# Designing a minibinder against a glutathione-specific gamma-glutamylcyclotransferase

## The target and its site

The target is a glutathione-specific gamma-glutamylcyclotransferase from Eumetazoa, an enzyme that breaks down glutathione. The chain used here may be only one domain of it. The binder is a 65-residue minibinder.

Target sequence: MEIEDYNKSAWIFGYGSIIWKTSFPFSEKCYGYIKGYSRRFWQGSHDHRGTKDNPGRVVTLISSKDEITWGVAYRINERDWDSVINNLNSRENDGYSSILSTFYTNQHSDDFSFNVWIYVAHPENQSFLGYAPLDLIAQQIVESKGPSGSNVEYLLKLAESLREIGPWALDFHTLQLENTVKDKLKDLIK

Starting design: MDEKYLKIYERLLERGEEHGLKVDITAEEFEILAKAQDPQEKMTPEQIFEYWARKLSALYGGIDQ

Folding the sequences together gives this model.
Amino acid sequence: MEIEDYNKSAWIFGYGSIIWKTSFPFSEKCYGYIKGYSRRFWQGSHDHRGTKDNPGRVVTLISSKDEITWGVAYRINERDWDSVINNLNSRENDGYSSILSTFYTNQHSDDFSFNVWIYVAHPENQSFLGYAPLDLIAQQIVESKGPSGSNVEYLLKLAESLREIGPWALDFHTLQLENTVKDKLKDLIK
Amino acid sequence: MDEKYLKIYERLLERGEEHGLKVDITAEEFEILAKAQDPQEKMTPEQIFEYWARKLSALYGGIDQ
């Protein structure tokens, strides 16, 4: 498929739970990265991985010059587009909104890129928790549970899913958070 | 293991020892992460070193904004 064909198609970029909980039909997927964003456990989860009084931490993208975030681009068939977009647009009420960005892939000898839609929880949203030291984020993850399961399960599934893509897909922030959470879980057993 | 990344990793270990900072990743993990951050291989060895020195310093108490 030529570069122009990719830009005529609708693509969704998954960087979080979409990777293992793809809730929409797609015709193909492509591994690659976006520039200018960092994956961060800075978004609160009050209704899935935590509660209103004890929110969990899930990922969003933070503007970060010179940073790269690996993930998966999913191609959406034209027949499914309205349904997929309606589903994704409902996320705006949960603090997520769509942006269009350039996706890069290593599948070719030349730089190969095309546009993808990304759903990002912007820092001004009501569920945004923002920065905290890694240890405090890890502690919150160990303690949080919601209707979708524990926040630990979310983190471990994300790390597993990124590793299944390849070792290059697991970013430093997520790797260190996984290590810290695992250490804290060991201490609880002791 | 690519000698370029091994040399950078060794510099990071020396920087950590000099400043009392723990380098809590293996050389193999470092090479994978450094390549993932620079998939088009546009960073010089010095740029890679400075980037990762900053990341490791920030891990223990800093903000990565």

The site combines several kinds of surface. Target helices supply Leu134, Trp168, Phe172, Leu175 and Gln176, with Asn179, Thr180 and Asp183 further along. Strands supply Arg40, Glu67, Ile68 and Trp70, while Asp66, Tyr131 and Leu170 sit in loops. A binder therefore meets greasy and aromatic patches bordered by polar and acidic groups.

Every structure and every outcome below was computed; nothing has been measured at the bench. Each candidate carried one replacement and was compared with the working design, meaning the best design up to that point. At the outset, the model could not place the starting design on the target with any certainty.

## Binder helix 2

The first candidate carried p.Leu33Ala, in binder helix 2. With no reliable placement, nothing definite could be said about what Leu33 touched. The replacement was predicted to be deleterious, so the working design stayed unchanged. Ala33 had no dependable contacts either. Losing most of a hydrophobic side chain may have contributed, but the contacts cannot confirm it.

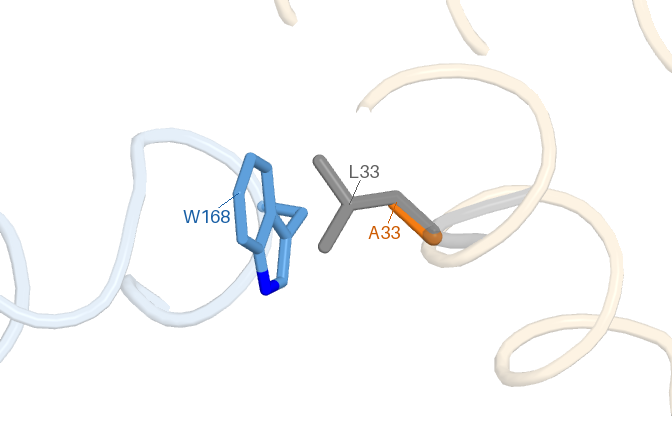
Close-up of p.Leu33Ala near target Trp168, with the old side chain gray, the new one orange and the target blue; the old binder is laid onto the new pose. These views use one predicted model apiece and draw its polar contacts as dashes; the text counts only contacts that most of the models share.

One position earlier in the same helix, the next candidate carried p.Ile32Glu, exchanging a greasy side chain for a negatively charged one. Ile32 had no trustworthy contacts at this stage. The candidate was a poorer predicted binder and was set aside. Glu32 could not be placed reliably, though a charge is probably a poor match for a surface containing Pro167 and Trp168.

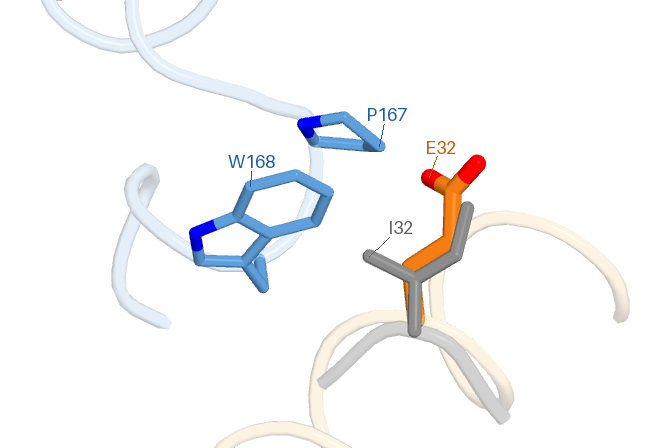
Close-up of p.Ile32Glu with target residues Pro167 and Trp168.

Position 33 came up again with p.Leu33Ile, a subtle swap between side chains of equal size and similar greasiness but different branching. The contacts of Leu33 were still undefined. The replacement was expected to hurt, and Leu33 was kept. No dependable contacts emerged for Ile33, so the contacts leave the result unexplained; side-chain shape is one possibility.

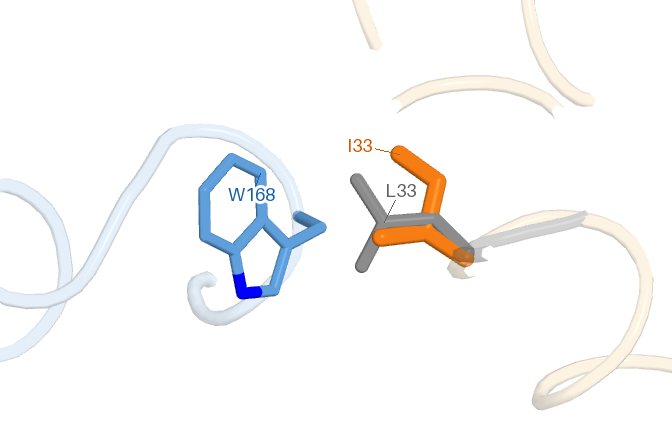
Close-up of p.Leu33Ile near target Trp168, with the old binder laid onto the new pose.

A turn further along helix 2, p.Ala36Asn put a polar amide where there had been a small methyl group. Ala36, too, had no reliably modelled contacts. This replacement was predicted to be beneficial, and it was carried forward into the working design. Asn36 made a hydrogen bond from its backbone to target Trp70, and another from its side chain to the backbone of target Trp168. The second is something alanine's side chain cannot do, which likely helped.

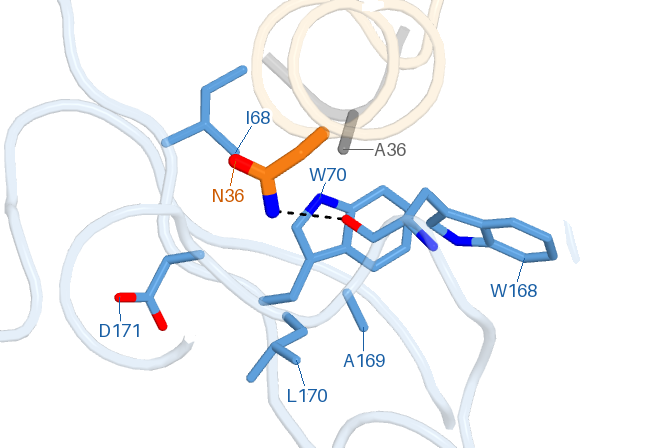
Close-up of p.Ala36Asn with target residues Ile68, Trp70, Trp168, Ala169, Leu170 and Asp171.

## Helix 3, helix 2 and the C-terminal tail

In binder helix 3, p.Arg54Phe replaced a positive charge with an aromatic ring. Arg54 had only a marginal contact with target Asp66. The replacement was predicted to diminish binding severely, and the working design kept Arg54. The model no longer gave a reliable placement. Giving up a positive charge near an acidic residue may be part of the reason, although so slight a contact hardly accounts for so large a loss.

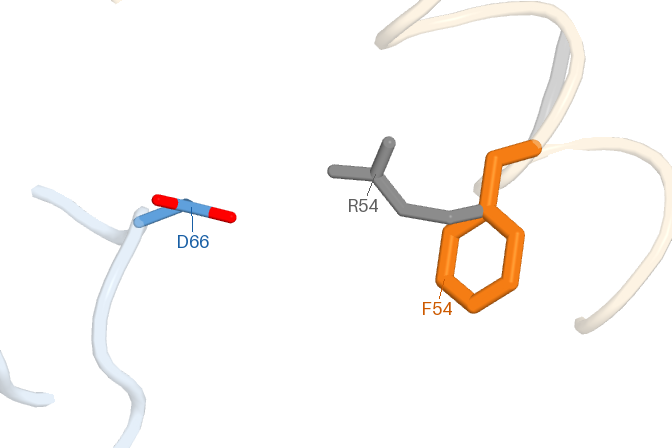
Close-up of p.Arg54Phe near target Asp66, with the variant laid onto the earlier design's pose.

Back in helix 2, p.Ile32His tested a polar ring at position 32. In the working design, Ile32 now rested against target Pro167. The modelled interface deteriorated sharply, and Ile32 stayed. His32 had no dependable contacts. As with glutamate here, a more polar side chain probably suited this greasy spot less well than isoleucine.

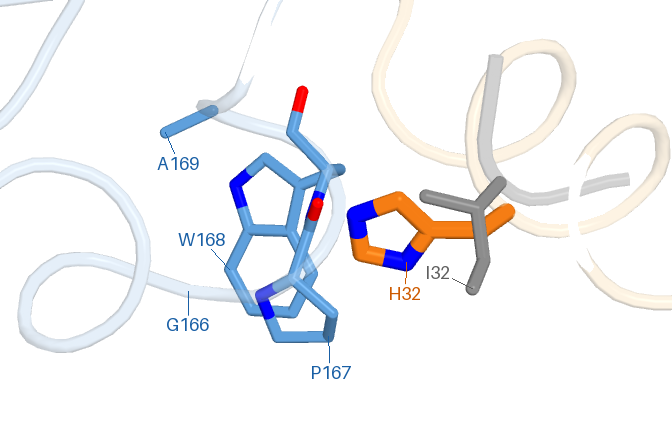
Close-up of p.Ile32His with target residues Gly166, Pro167, Trp168 and Ala169, the variant laid onto the earlier design's pose.

Near the C-terminus, p.Ile63Met offered a longer, more flexible hydrophobic side chain. Ile63 had no lasting contact with the target. The candidate was predicted to be deleterious and was not carried forward, even though Met63 reached target Tyr131. Elsewhere, Lys55 gained contact with Phe172 and Leu59 with Gln176, while Ile25 lost its packing against Phe172. That loss may have outweighed the gains, but the contacts do not settle it.

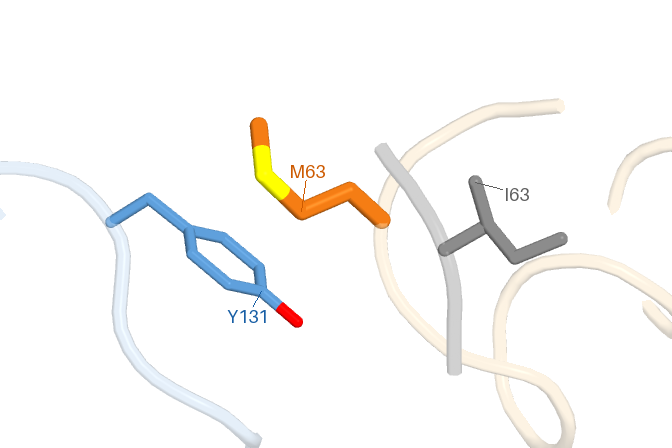
Close-up of p.Ile63Met with target Tyr131.

## The loop leading into helix 2, and the helix itself

In the loop before helix 2, p.Asp24Asn kept the side chain's size almost unchanged but removed its negative charge. Asp24 had made no steady contact. This replacement was predicted to boost binding by a large margin, and it joined Asn36 in the working design.

The binder also shifted on the target. Asn24 now formed backbone hydrogen bonds to Gln176 and Asn179, packed against both, and used its side chain to hydrogen-bond Thr180 and Asp183. Nearby, Lys22 gained a backbone hydrogen bond to Gln176 and a salt bridge with Asp183, and Ile25 settled on Leu175. In exchange, Asn36 lost its hydrogen bonds to Trp70 and Trp168, and Gln37 lost one from its side chain to the backbone of Ile68. The likely reason is charge: a neutral amide can sit beside acidic Asp183 without the repulsion an aspartate would meet.

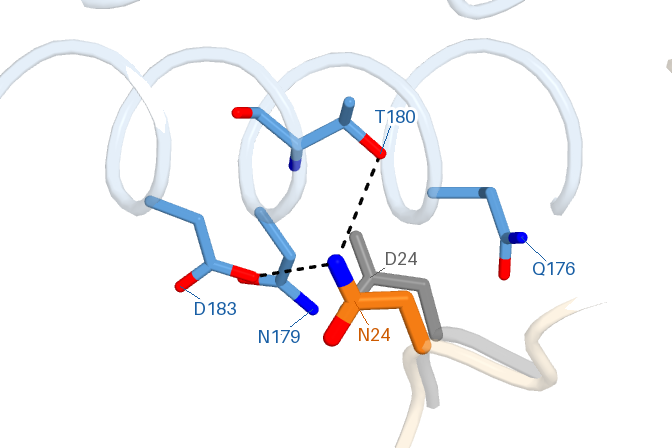
Close-up of p.Asp24Asn with target residues Gln176, Asn179, Thr180 and Asp183, the old binder laid onto the new pose.

With the binder in this new position, Leu33 packed against target Phe172. Would an aromatic side chain do the same job? The candidate p.Leu33Tyr was a far poorer predicted binder, and Leu33 was retained. Tyr33 could not be placed with confidence. Its bulk and its polar hydroxyl were probably a poor fit for the space leucine had filled.

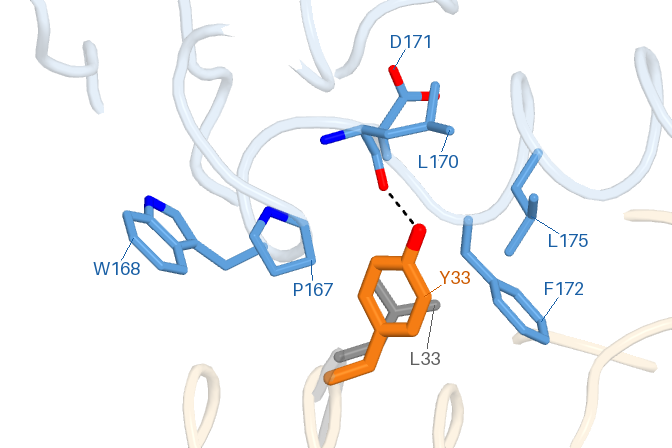
Close-up of p.Leu33Tyr with target residues Pro167, Trp168, Leu170, Asp171, Phe172 and Leu175.

## Helix 3 and the tail again

In helix 3, p.Tyr51Arg brought a positive charge towards an acidic part of the target. Tyr51 had only grazed Glu67. The replacement was predicted to be neutral, so Tyr51 stayed. Yet Arg51 formed a salt bridge with Glu67 and a side-chain hydrogen bond to the backbone of Asp66. Leu33 also gained packing on Trp168, Leu56 gained packing on Phe172, and the side chain of Gln37 bonded to the backbone of Trp168. The contacts do not explain why so many additions brought no predicted gain.

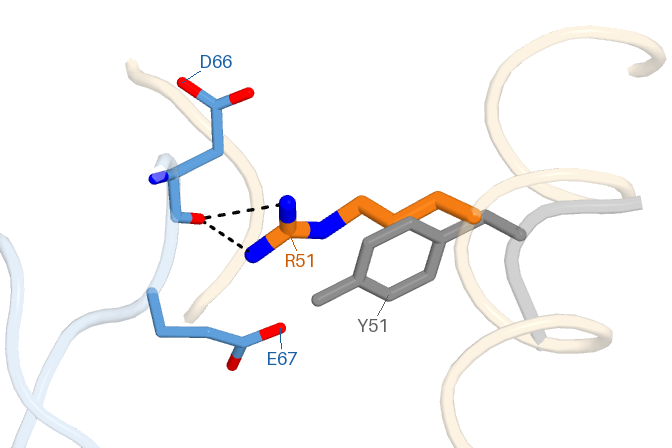
Close-up of p.Tyr51Arg with target residues Asp66 and Glu67.

Position 63 returned with p.Ile63Val, a slightly shorter hydrophobic side chain. Ile63 still had no steady contact. Predicted binding was essentially unchanged, and the working design was left as it was. Val63 touched nothing lasting either, which fits a small change away from the interface.

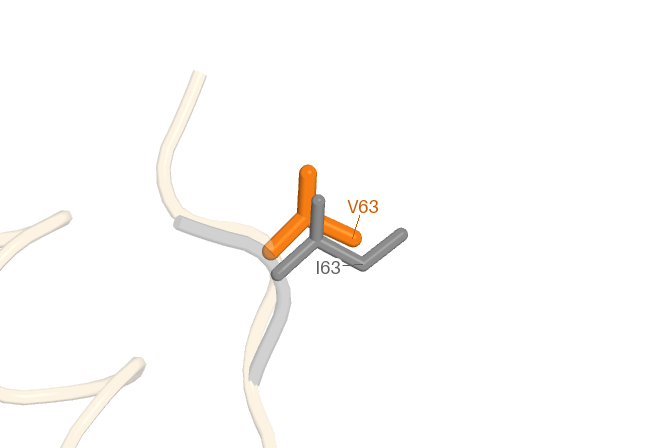
Close-up of p.Ile63Val, with no target residue close enough to be drawn.

## Helix 2 and its leading loop, revisited

At position 36, p.Asn36Asp swapped the amide for a carboxylate of nearly the same size. Asn36 was packing against target Trp168. The replacement was expected to hurt badly, and Asn36 was kept. No reliable placement remained. Since size barely changed, the added negative charge is the likeliest culprit.

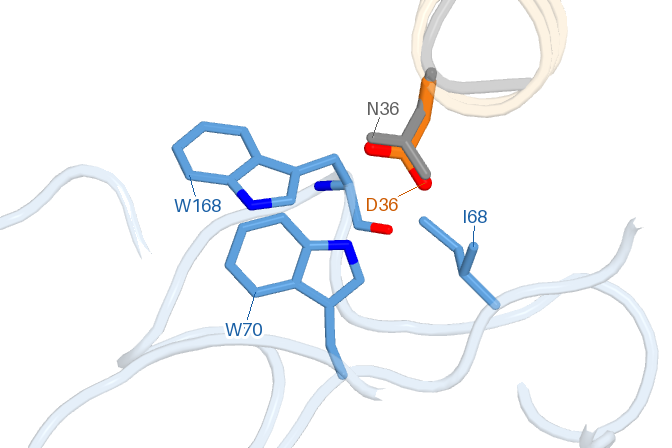
Close-up of p.Asn36Asp with target residues Ile68, Trp70 and Trp168, the variant laid onto the earlier design's pose.

In the loop, p.Ile25Val trimmed a hydrophobic side chain that packed on Phe172 and Leu175. The effect was predicted to be neutral, and Ile25 remained. Val25 kept both contacts and added Gln176, while Tyr51 gained a hydrogen bond to Glu67. Both side chains are compact and greasy, which probably explains why they were interchangeable.

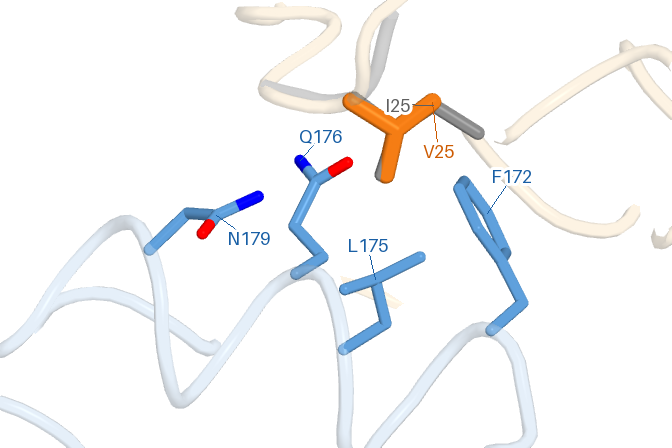
Close-up of p.Ile25Val with target residues Phe172, Leu175, Gln176 and Asn179.

## The N-terminus, the middle loop and helix 2

At the N-terminus, p.Asp2Ser removed a negative charge from a residue with no steady contact. The modelled interface neither improved nor deteriorated appreciably, so Asp2 was kept. Ser2 also stayed clear of the target. Tyr60 gained a backbone hydrogen bond to Tyr131, without any clear predicted benefit.

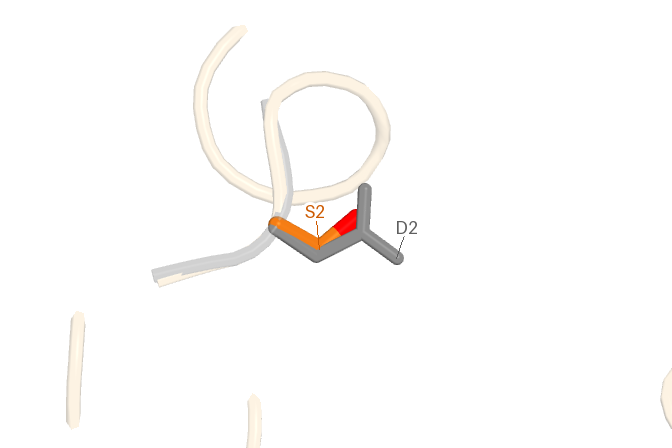
Close-up of p.Asp2Ser, with no target residue close enough to be drawn.

In the loop after helix 2, p.Gln40Asn shortened a polar side chain that likewise lacked a steady contact. It was predicted to make no real difference, and Gln40 stayed. Asn40 made no lasting contact, although Tyr51 gained a hydrogen bond to Glu67. Similar chemistry at a position away from the target fits this result.

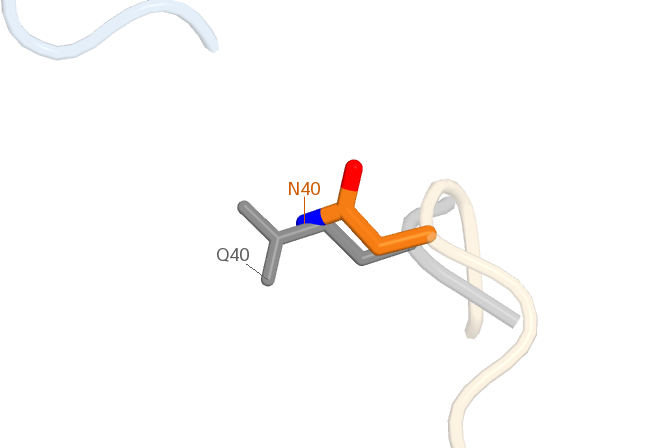
Close-up of p.Gln40Asn, with no target residue close enough to be drawn.

Helix 2 then received p.Leu33Trp, the bulkiest side chain tried at position 33, in place of the leucine on Phe172. The candidate was predicted to be strongly deleterious, and the working design stood. Trp33 had no dependable contacts; its size was probably too much for the space available.

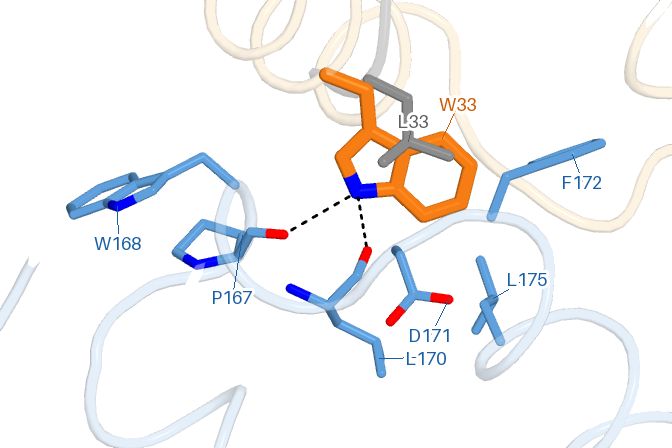
Close-up of p.Leu33Trp with target residues Pro167, Trp168, Leu170, Asp171, Phe172 and Leu175.

## The complete interface

The overall best design was the starting sequence with p.Ala36Asn + p.Asp24Asn. It was a far better predicted binder than the start, and the model placed it with confidence.

Final design: MDEKYLKIYERLLERGEEHGLKVNITAEEFEILAKNQDPQEKMTPEQIFEYWARKLSALYGGIDQ

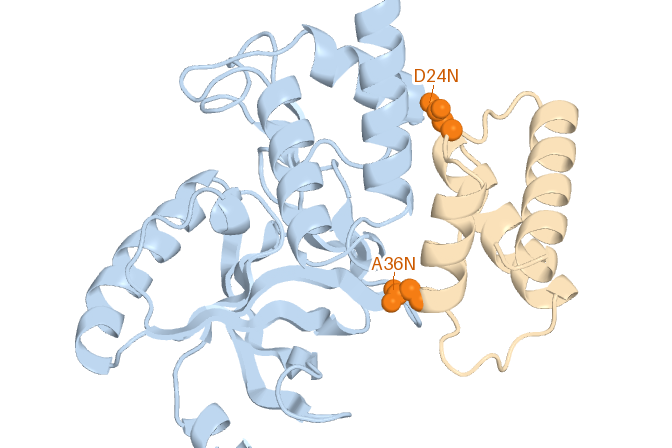
The whole final complex, with the target pale blue, the binder pale orange and the side chains that differ from the start shown as orange spheres.

## What this target wants from a binder

The predictions favor a hydrophobic core facing the target's aromatic helix. In the final model, Ile32 lay on Pro167 and Trp168, Leu33 and Trp52 on Phe172, and Leu59 on Leu134, Phe172, His173 and Gln176. Position 32 favored isoleucine over glutamate or histidine. Position 33 favored leucine over smaller, differently branched and aromatic alternatives, although the alanine and isoleucine trials came before there was a reliable pose. Position 25 accepted either isoleucine or valine.

Around that core, charge matters. Near Asp183, the predictions favor a neutral amide at position 24 and a positive charge at position 22, though Lys22 itself was never varied. Position 36, beside Trp168, favored asparagine over both alanine and aspartate. Arg54 is worth keeping near Asp66, and Lys55 paired with Glu67 in the final model. Asp64 was mixed, pairing with Arg40 but lying close to the like-charged Glu67, and it was never tested.

What to avoid, then, is a negative charge at positions 24, 32 or 36, and oversized rings at position 33. Extra contacts alone are no guarantee: Arg51 and Met63 both gained them without a predicted benefit.